# Designing a minibinder against a LytR/AlgR family response regulator

The target is a LytR/AlgR family response regulator from Streptococcus ferus, possibly just one domain of it.

Target sequence: MKLELIKDLSLTENIAKIFYQTLDLETQEVIDVIEKNRRYLHGFQDKRLYLIDPRKVLRIFSENKAVFIETKDGIFKSRHRLYHFEEMLDQYFIKISQGELVNIRAIRELNMSLPGNIEVVLSNGQRSFVARRRLKAFKKALQIGGKRYENT

Starting binder: QYIRYSMENFGDFGSDIEELENLIRNLRELIRRLEAEGGDPDIIEIAKWLLEIAEQQLRAARAQ

The site includes a target strand running from R108 to S113, a turn around P115, and a helical surface carrying L135, K139, L142 and Y149. The starting binder pairs its own strand with the target's and lays its second helix across M112 and the helical surface. Binder positions run from 1 to 64, so every higher number belongs to the target. All structures and binding outcomes here come from a prediction model rather than from measurement.

Each design is made from, and compared with, the best so far, called the incumbent.

## 1. D40V/I46Y/Q57L

D40V/I46Y/Q57L is predicted to bind worse than the starting binder. Originally, D40 makes a backbone hydrogen bond with target P115, I46 rests against M112 and K139, and Q57 hydrogen-bonds to Y149. The variant cannot be placed reliably, so its contacts offer no explanation.

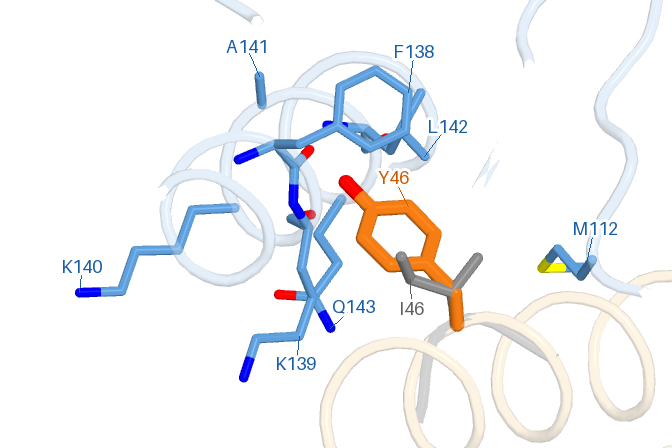
I46Y is overlaid on the earlier pose near target M112, K139 and L142, with the old side chain gray, the new one orange and target residues blue. Dashes in these pictures mark polar contacts in a single prediction; only those that persist from model to model count as bonds in the text.

## 2. Y2R/L34R

With Y2R/L34R, predicted binding is essentially unchanged, and the incumbent stays. On the binder's strand, R2 only grazes target N111, where tyrosine packs. In the first helix, R34 gains hydrogen bonds to the backbone of target M112 and S113, while neighbouring R33 loses its bond to S113. Gains and losses may cancel.

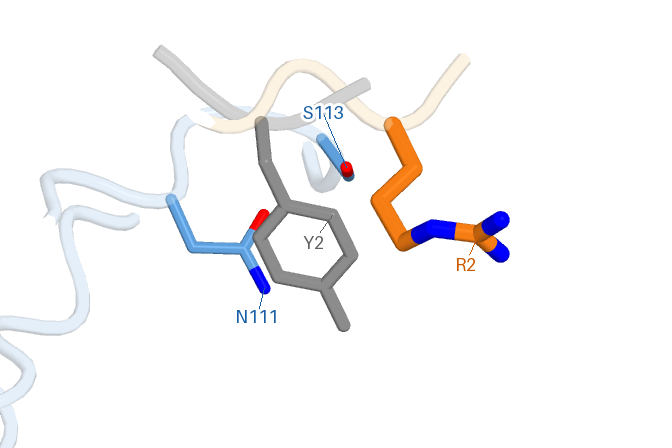
Y2R is shown beside target N111 and S113, with the old binder overlaid on the new pose.

## 3. F10L/E45D

F10L/E45D is predicted to bind better and becomes the incumbent. In the loop after the binder's strand, L10 keeps the contact with target Y149 and adds G146. In the second helix, the shorter D45 retains the salt bridge to target K139 with less packing. Leucine may fit this surface more easily than a rigid ring, though either mutation could be responsible.

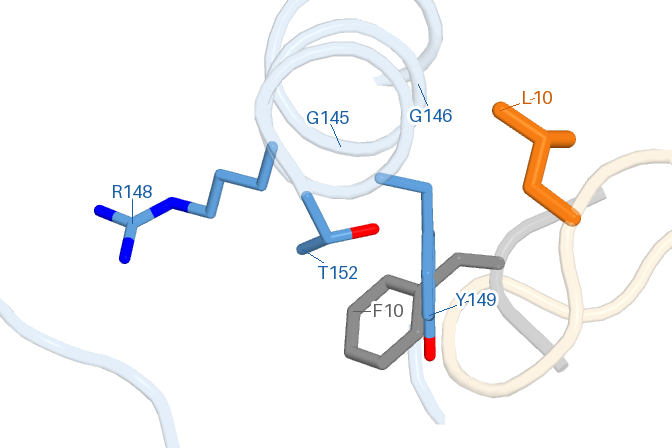
F10L is shown with target G145, G146 and Y149.

## 4. I43V/I46V

The predicted effect of I43V/I46V is negative. Each mutation trims a carbon from the binder's second helix. Position 43 loses target N117, while position 46 gives up M112 and L142 and picks up I118. The smaller side chains probably fill the hydrophobic space between the target's strand and helix less completely.

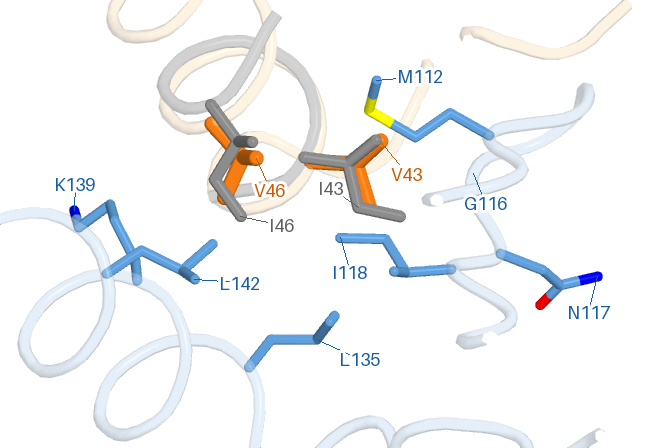
I43V/I46V appears among target M112, I118, L135 and L142.

## 5. E8D/D40V/D42L

E8D/D40V/D42L underperforms in silico. Binder position 8 loses its hydrogen bond to target Y149. V40 keeps the backbone bond to P115 and L42 still lies against L135 and K136, but their respective salt bridges to R132 and K139 disappear. Removing acids plausibly suits this positively charged patch poorly.

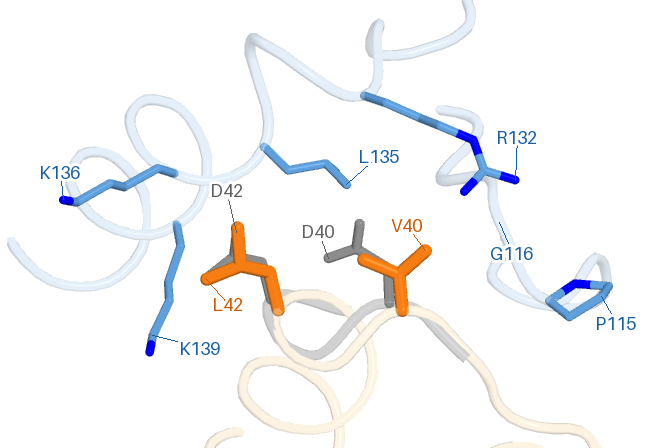
D40V/D42L is drawn with target P115, R132, L135, K136 and K139.

## 6. Y2Q/A47S

Y2Q/A47S is expected to hurt binding. The incumbent's Y2 lies across target E109, N111 and V121 and hydrogen-bonds to N111 and E119, whereas glutamine hardly engages the strand. In the second helix, S47 loosens the contact with target M112. Both the lost ring and a polar hydroxyl beside methionine could contribute.

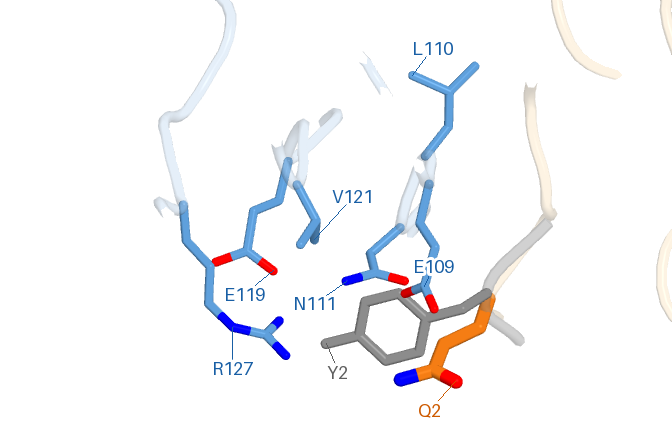
Y2Q is shown near target E109, N111, E119 and V121.

## 7. R4H/L10F

Predicted binding is reduced by R4H/L10F. Binder position 4 only brushes target R108 and E109 with either side chain. The restored F10 keeps Y149 but trades G146 for L142 and G145, and the binder's strand loses packing against V121 and I107. This fits a preference for leucine at position 10, although R4H prevents a clean test.

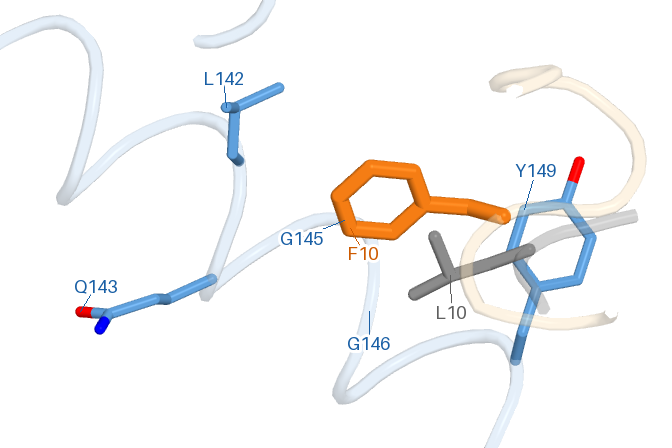
L10F appears beside target L142, G145, G146 and Y149.

## 8. Y5F/L30M/A47V

Y5F/L30M/A47V is predicted to bind far better, and all three mutations are carried forward. The pose shifts and the strands pair in a new register, meaning that different residues face each other. Binder position 5 switches its backbone partner from target R108 to L110, I3 now bonds with M112, and Q1 bonds with L114.

In the first helix, M30 extends leucine's contact with target M112 to S113 and L114. Meanwhile F5 loses tyrosine's side-chain packing, and V47 scarcely reaches M112. The gain may therefore come from the overall rearrangement, which cannot be assigned to any one mutation.

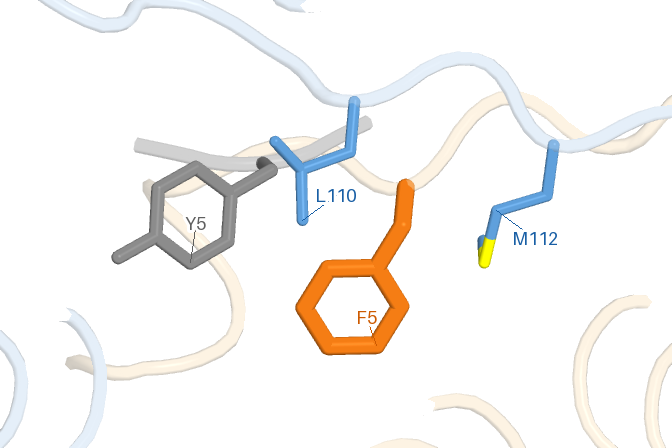
Y5F is shown with target L110 and M112, with the old binder overlaid on the new pose.

## 9. Q1N/L10F

Q1N/L10F is predicted to bind far worse. At the binder's tip, N1 loses the backbone bond to target L114. F10 leaves G146 and Y149 for I104 and L142, and binder I3 no longer packs against M112. Asparagine offers the same backbone groups as glutamine, so the missing bond suggests a displaced strand.

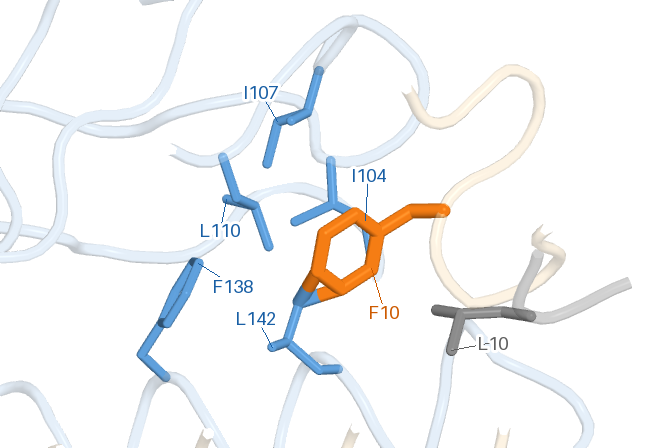
L10F is shown near target I104 and L142, with the old binder overlaid on the new pose.

## 10. I3V/I43V

I3V/I43V leaves predicted binding about the same and is not kept. Binder V3 preserves both the backbone bond and the packing with target M112, while V43 still meets G116, I118 and L135. Valine seems adequate at both positions in this pose, even though Q1 loses its bond to target L114.

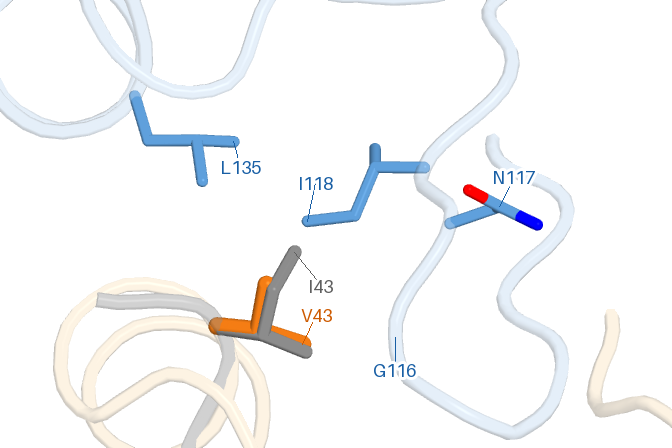
I43V is drawn with target G116, I118 and L135.

## 11. Q1V/D45E

Predicted binding is sharply reduced by Q1V/D45E. Binder E45 keeps the salt bridge to target K139 but loses packing there. The larger change is along the strand, where V1 bonds to target M112 instead of L114, and I3 and F5 lose their backbone bonds to M112 and L110. A slipped register is a likely explanation.

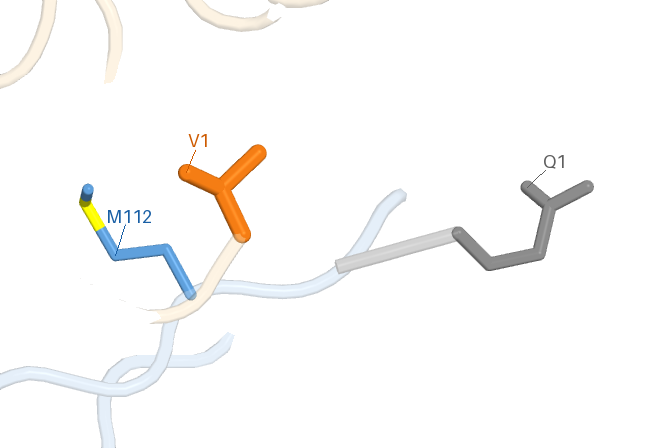
Q1V is shown beside target M112, with the old binder overlaid on the new pose.

## 12. I3V/I43F

I3V/I43F outperforms the incumbent in silico and replaces it. V3 again preserves the contacts with target M112. F43 keeps G116 and I118 and exchanges L135 for M112 and P115. This design differs from design 10 only at position 43, so its advantage there traces to phenylalanine, whose broad ring probably covers the target's turn better.

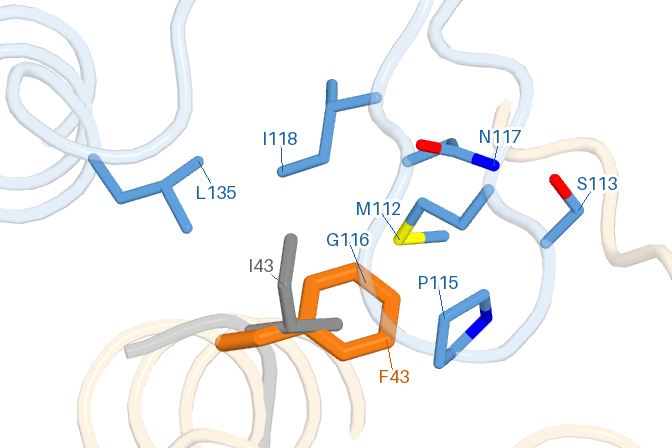
I43F appears among target M112, P115, G116 and I118.

## 13. I46V/W49Y

The predicted effect of I46V/W49Y is strongly negative. In the incumbent's second helix, I46 contacts target I118, L135 and K139, and W49 covers K139, L142 and Q143. Shrinking both may remove too much packing from one patch, but the variant has no dependable pose in which to check this.

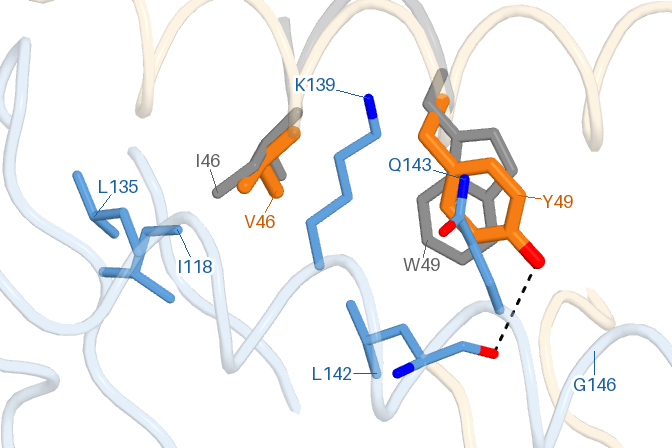
I46V/W49Y is shown with target I118, L135, K139, L142 and Q143.

## 14. Q1M/G11F/G39A

Q1M/G11F/G39A underperforms by a wide margin in silico. M1 retains glutamine's contacts with target L114. Neither loop glycine has a stable target contact, whereas F11 reaches L142 and A39 grazes P115. However, binder V3, R4 and M7 lose packing against target M112, E109 and I107, respectively. Glycine allows unusual backbone angles, so replacing it may strain the loops and disturb the strand.

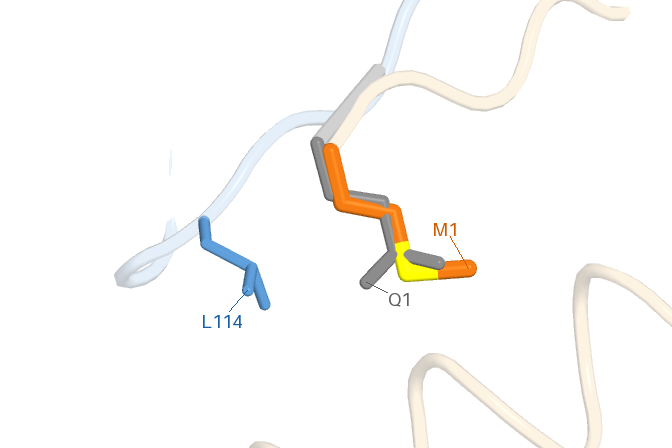
Q1M is drawn beside target L114.

## 15. G11F/W49Y

G11F/W49Y is predicted to bind worse. Binder F11 gains contacts with target G145, G146 and Y149, while Y49 keeps L142 and Q143 but loses K139. On the strand, F5 settles against target L110 and M112 as V3 loses its packing on M112. The added contacts apparently do not repay the losses.

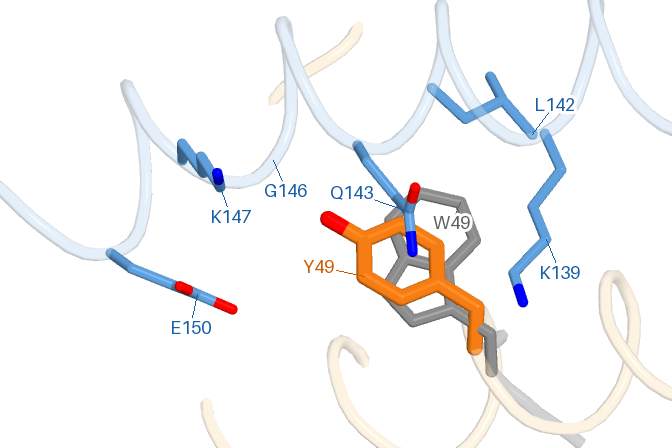
W49Y appears with target K139, L142 and Q143.

## 16. V3A/F5Y/L34A

V3A/F5Y/L34A is expected to hurt binding greatly. Binder positions 3 and 5 keep their backbone bonds, but A3 no longer packs against target M112, and A34 in the first helix hardly reaches L114. Y5 adds packing on L110 and M112. Backbone pairing seems insufficient without the surrounding hydrophobic side chains, although the restored tyrosine may also matter.

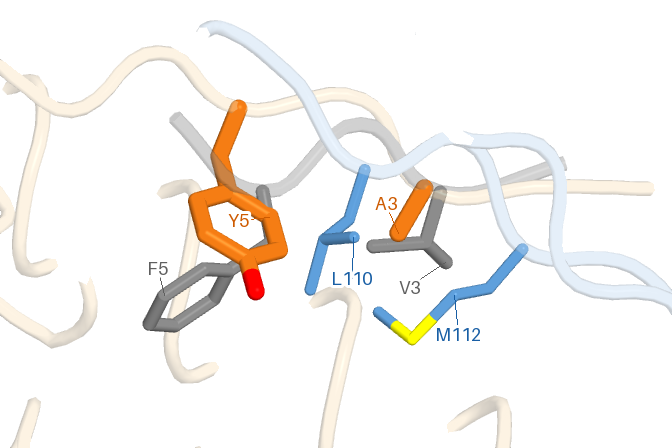
V3A/F5Y is shown against target L110 and M112.

## 17. Y2Q/G11F

With Y2Q/G11F, predicted binding is greatly reduced. Binder Q2 touches target S113, giving up tyrosine's hydrogen bond and packing with N111. F11 reaches L142 and G146, but both V3 and M30 lose packing against target M112. A weaker hold on the target's strand plausibly outweighs the new loop contacts.

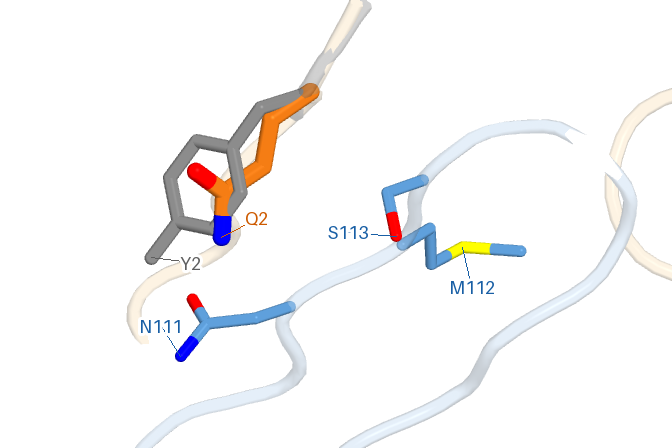
Y2Q is drawn with target N111, M112 and S113.

## 18. S15H/W49Y

The predicted effect of S15H/W49Y is roughly neutral, so the incumbent stays. Loop position 15 has no lasting target contact before or after. Y49 again keeps target L142 and Q143 without K139, and binder D45 loses its salt bridge. Tyrosine can evidently be tolerated here, which casts suspicion on its partners, I46V and G11F, in designs 13 and 15.

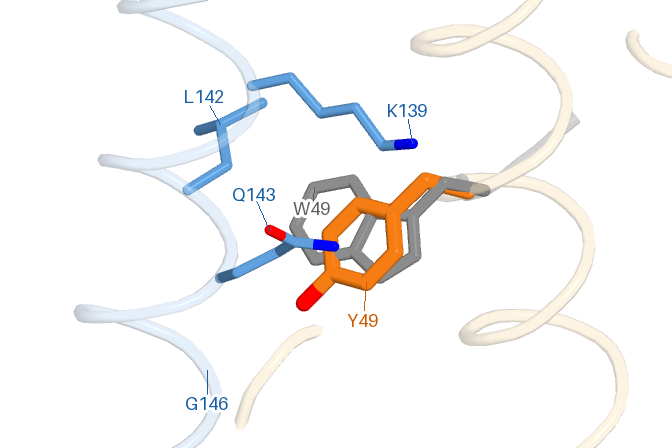
W49Y is shown near target K139, L142, Q143 and G146.

## 19. E8S/G11F

E8S/G11F is predicted to bind worse. In this pose, neither residue at binder position 8 engages the target consistently. F11 touches target G146, while V3 and M30 again lose packing against M112. Every design containing G11F loses that V3 contact, suggesting that the loop influences how the strand sits.

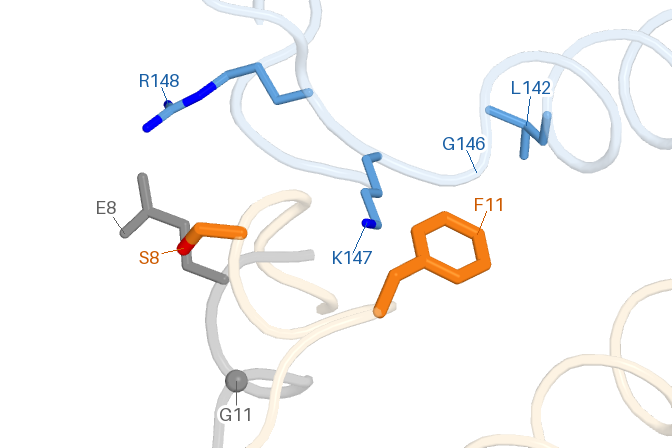
E8S/G11F is shown near target L142 and G146, with the old binder overlaid on the new pose.

## The final design and what the target wants

Design 12 is the best overall. It carries I3V/Y5F/F10L/L30M/I43F/E45D/A47V, has a confidently modelled interface, and is predicted to bind far better than the starting binder.

Final binder: QYVRFSMENLGDFGSDIEELENLIRNLREMIRRLEAEGGDPDFIDIVKWLLEIAEQQLRAARAQ

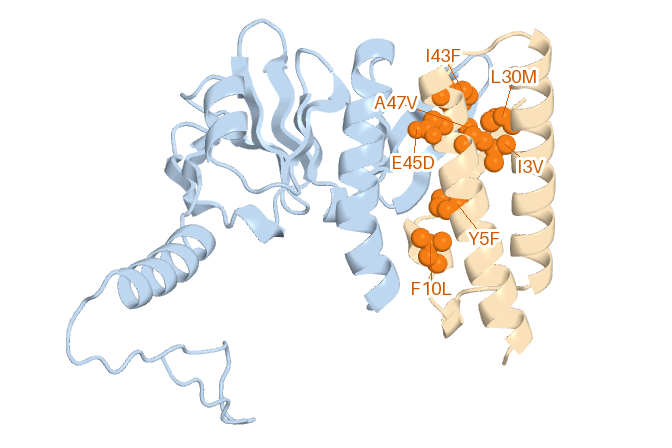
The final complex shows the target in pale blue and the binder in pale orange, with side chains that differ from the start as orange spheres.

The predictions favor a paired strand in which the backbones of binder Q1, V3, F5 and M7 bond to target L114, M112, L110 and R108. Along it, they favor glutamine at position 1, tyrosine at 2 against target N111, and valine or isoleucine at 3. Phenylalanine at 5 accompanies this register, and R4 forms a salt bridge with target E109.

They also favor hydrophobic cover around target M112, supplied by binder V3, M30, F43 and L50, with L34 against L114. Phenylalanine at 43 is the best-isolated preference. Toward the target's helical surface, they favor isoleucine at 46, an aromatic residue at 49, and aspartate at 45 beside K139. In the loop after the strand, they favor leucine at 10 and glycine at 11.

The predictions disfavor designs that replace binder Q1 or I46, put glutamine at 2 or phenylalanine at 10 or 11, cut positions 3 and 34 to alanine, or remove the acids at 40 and 42. These mutations all come in combinations, so individual blame is uncertain. Overall, the predictions favor preserving the strand register and the packing around target M112 over adding contacts at the rim.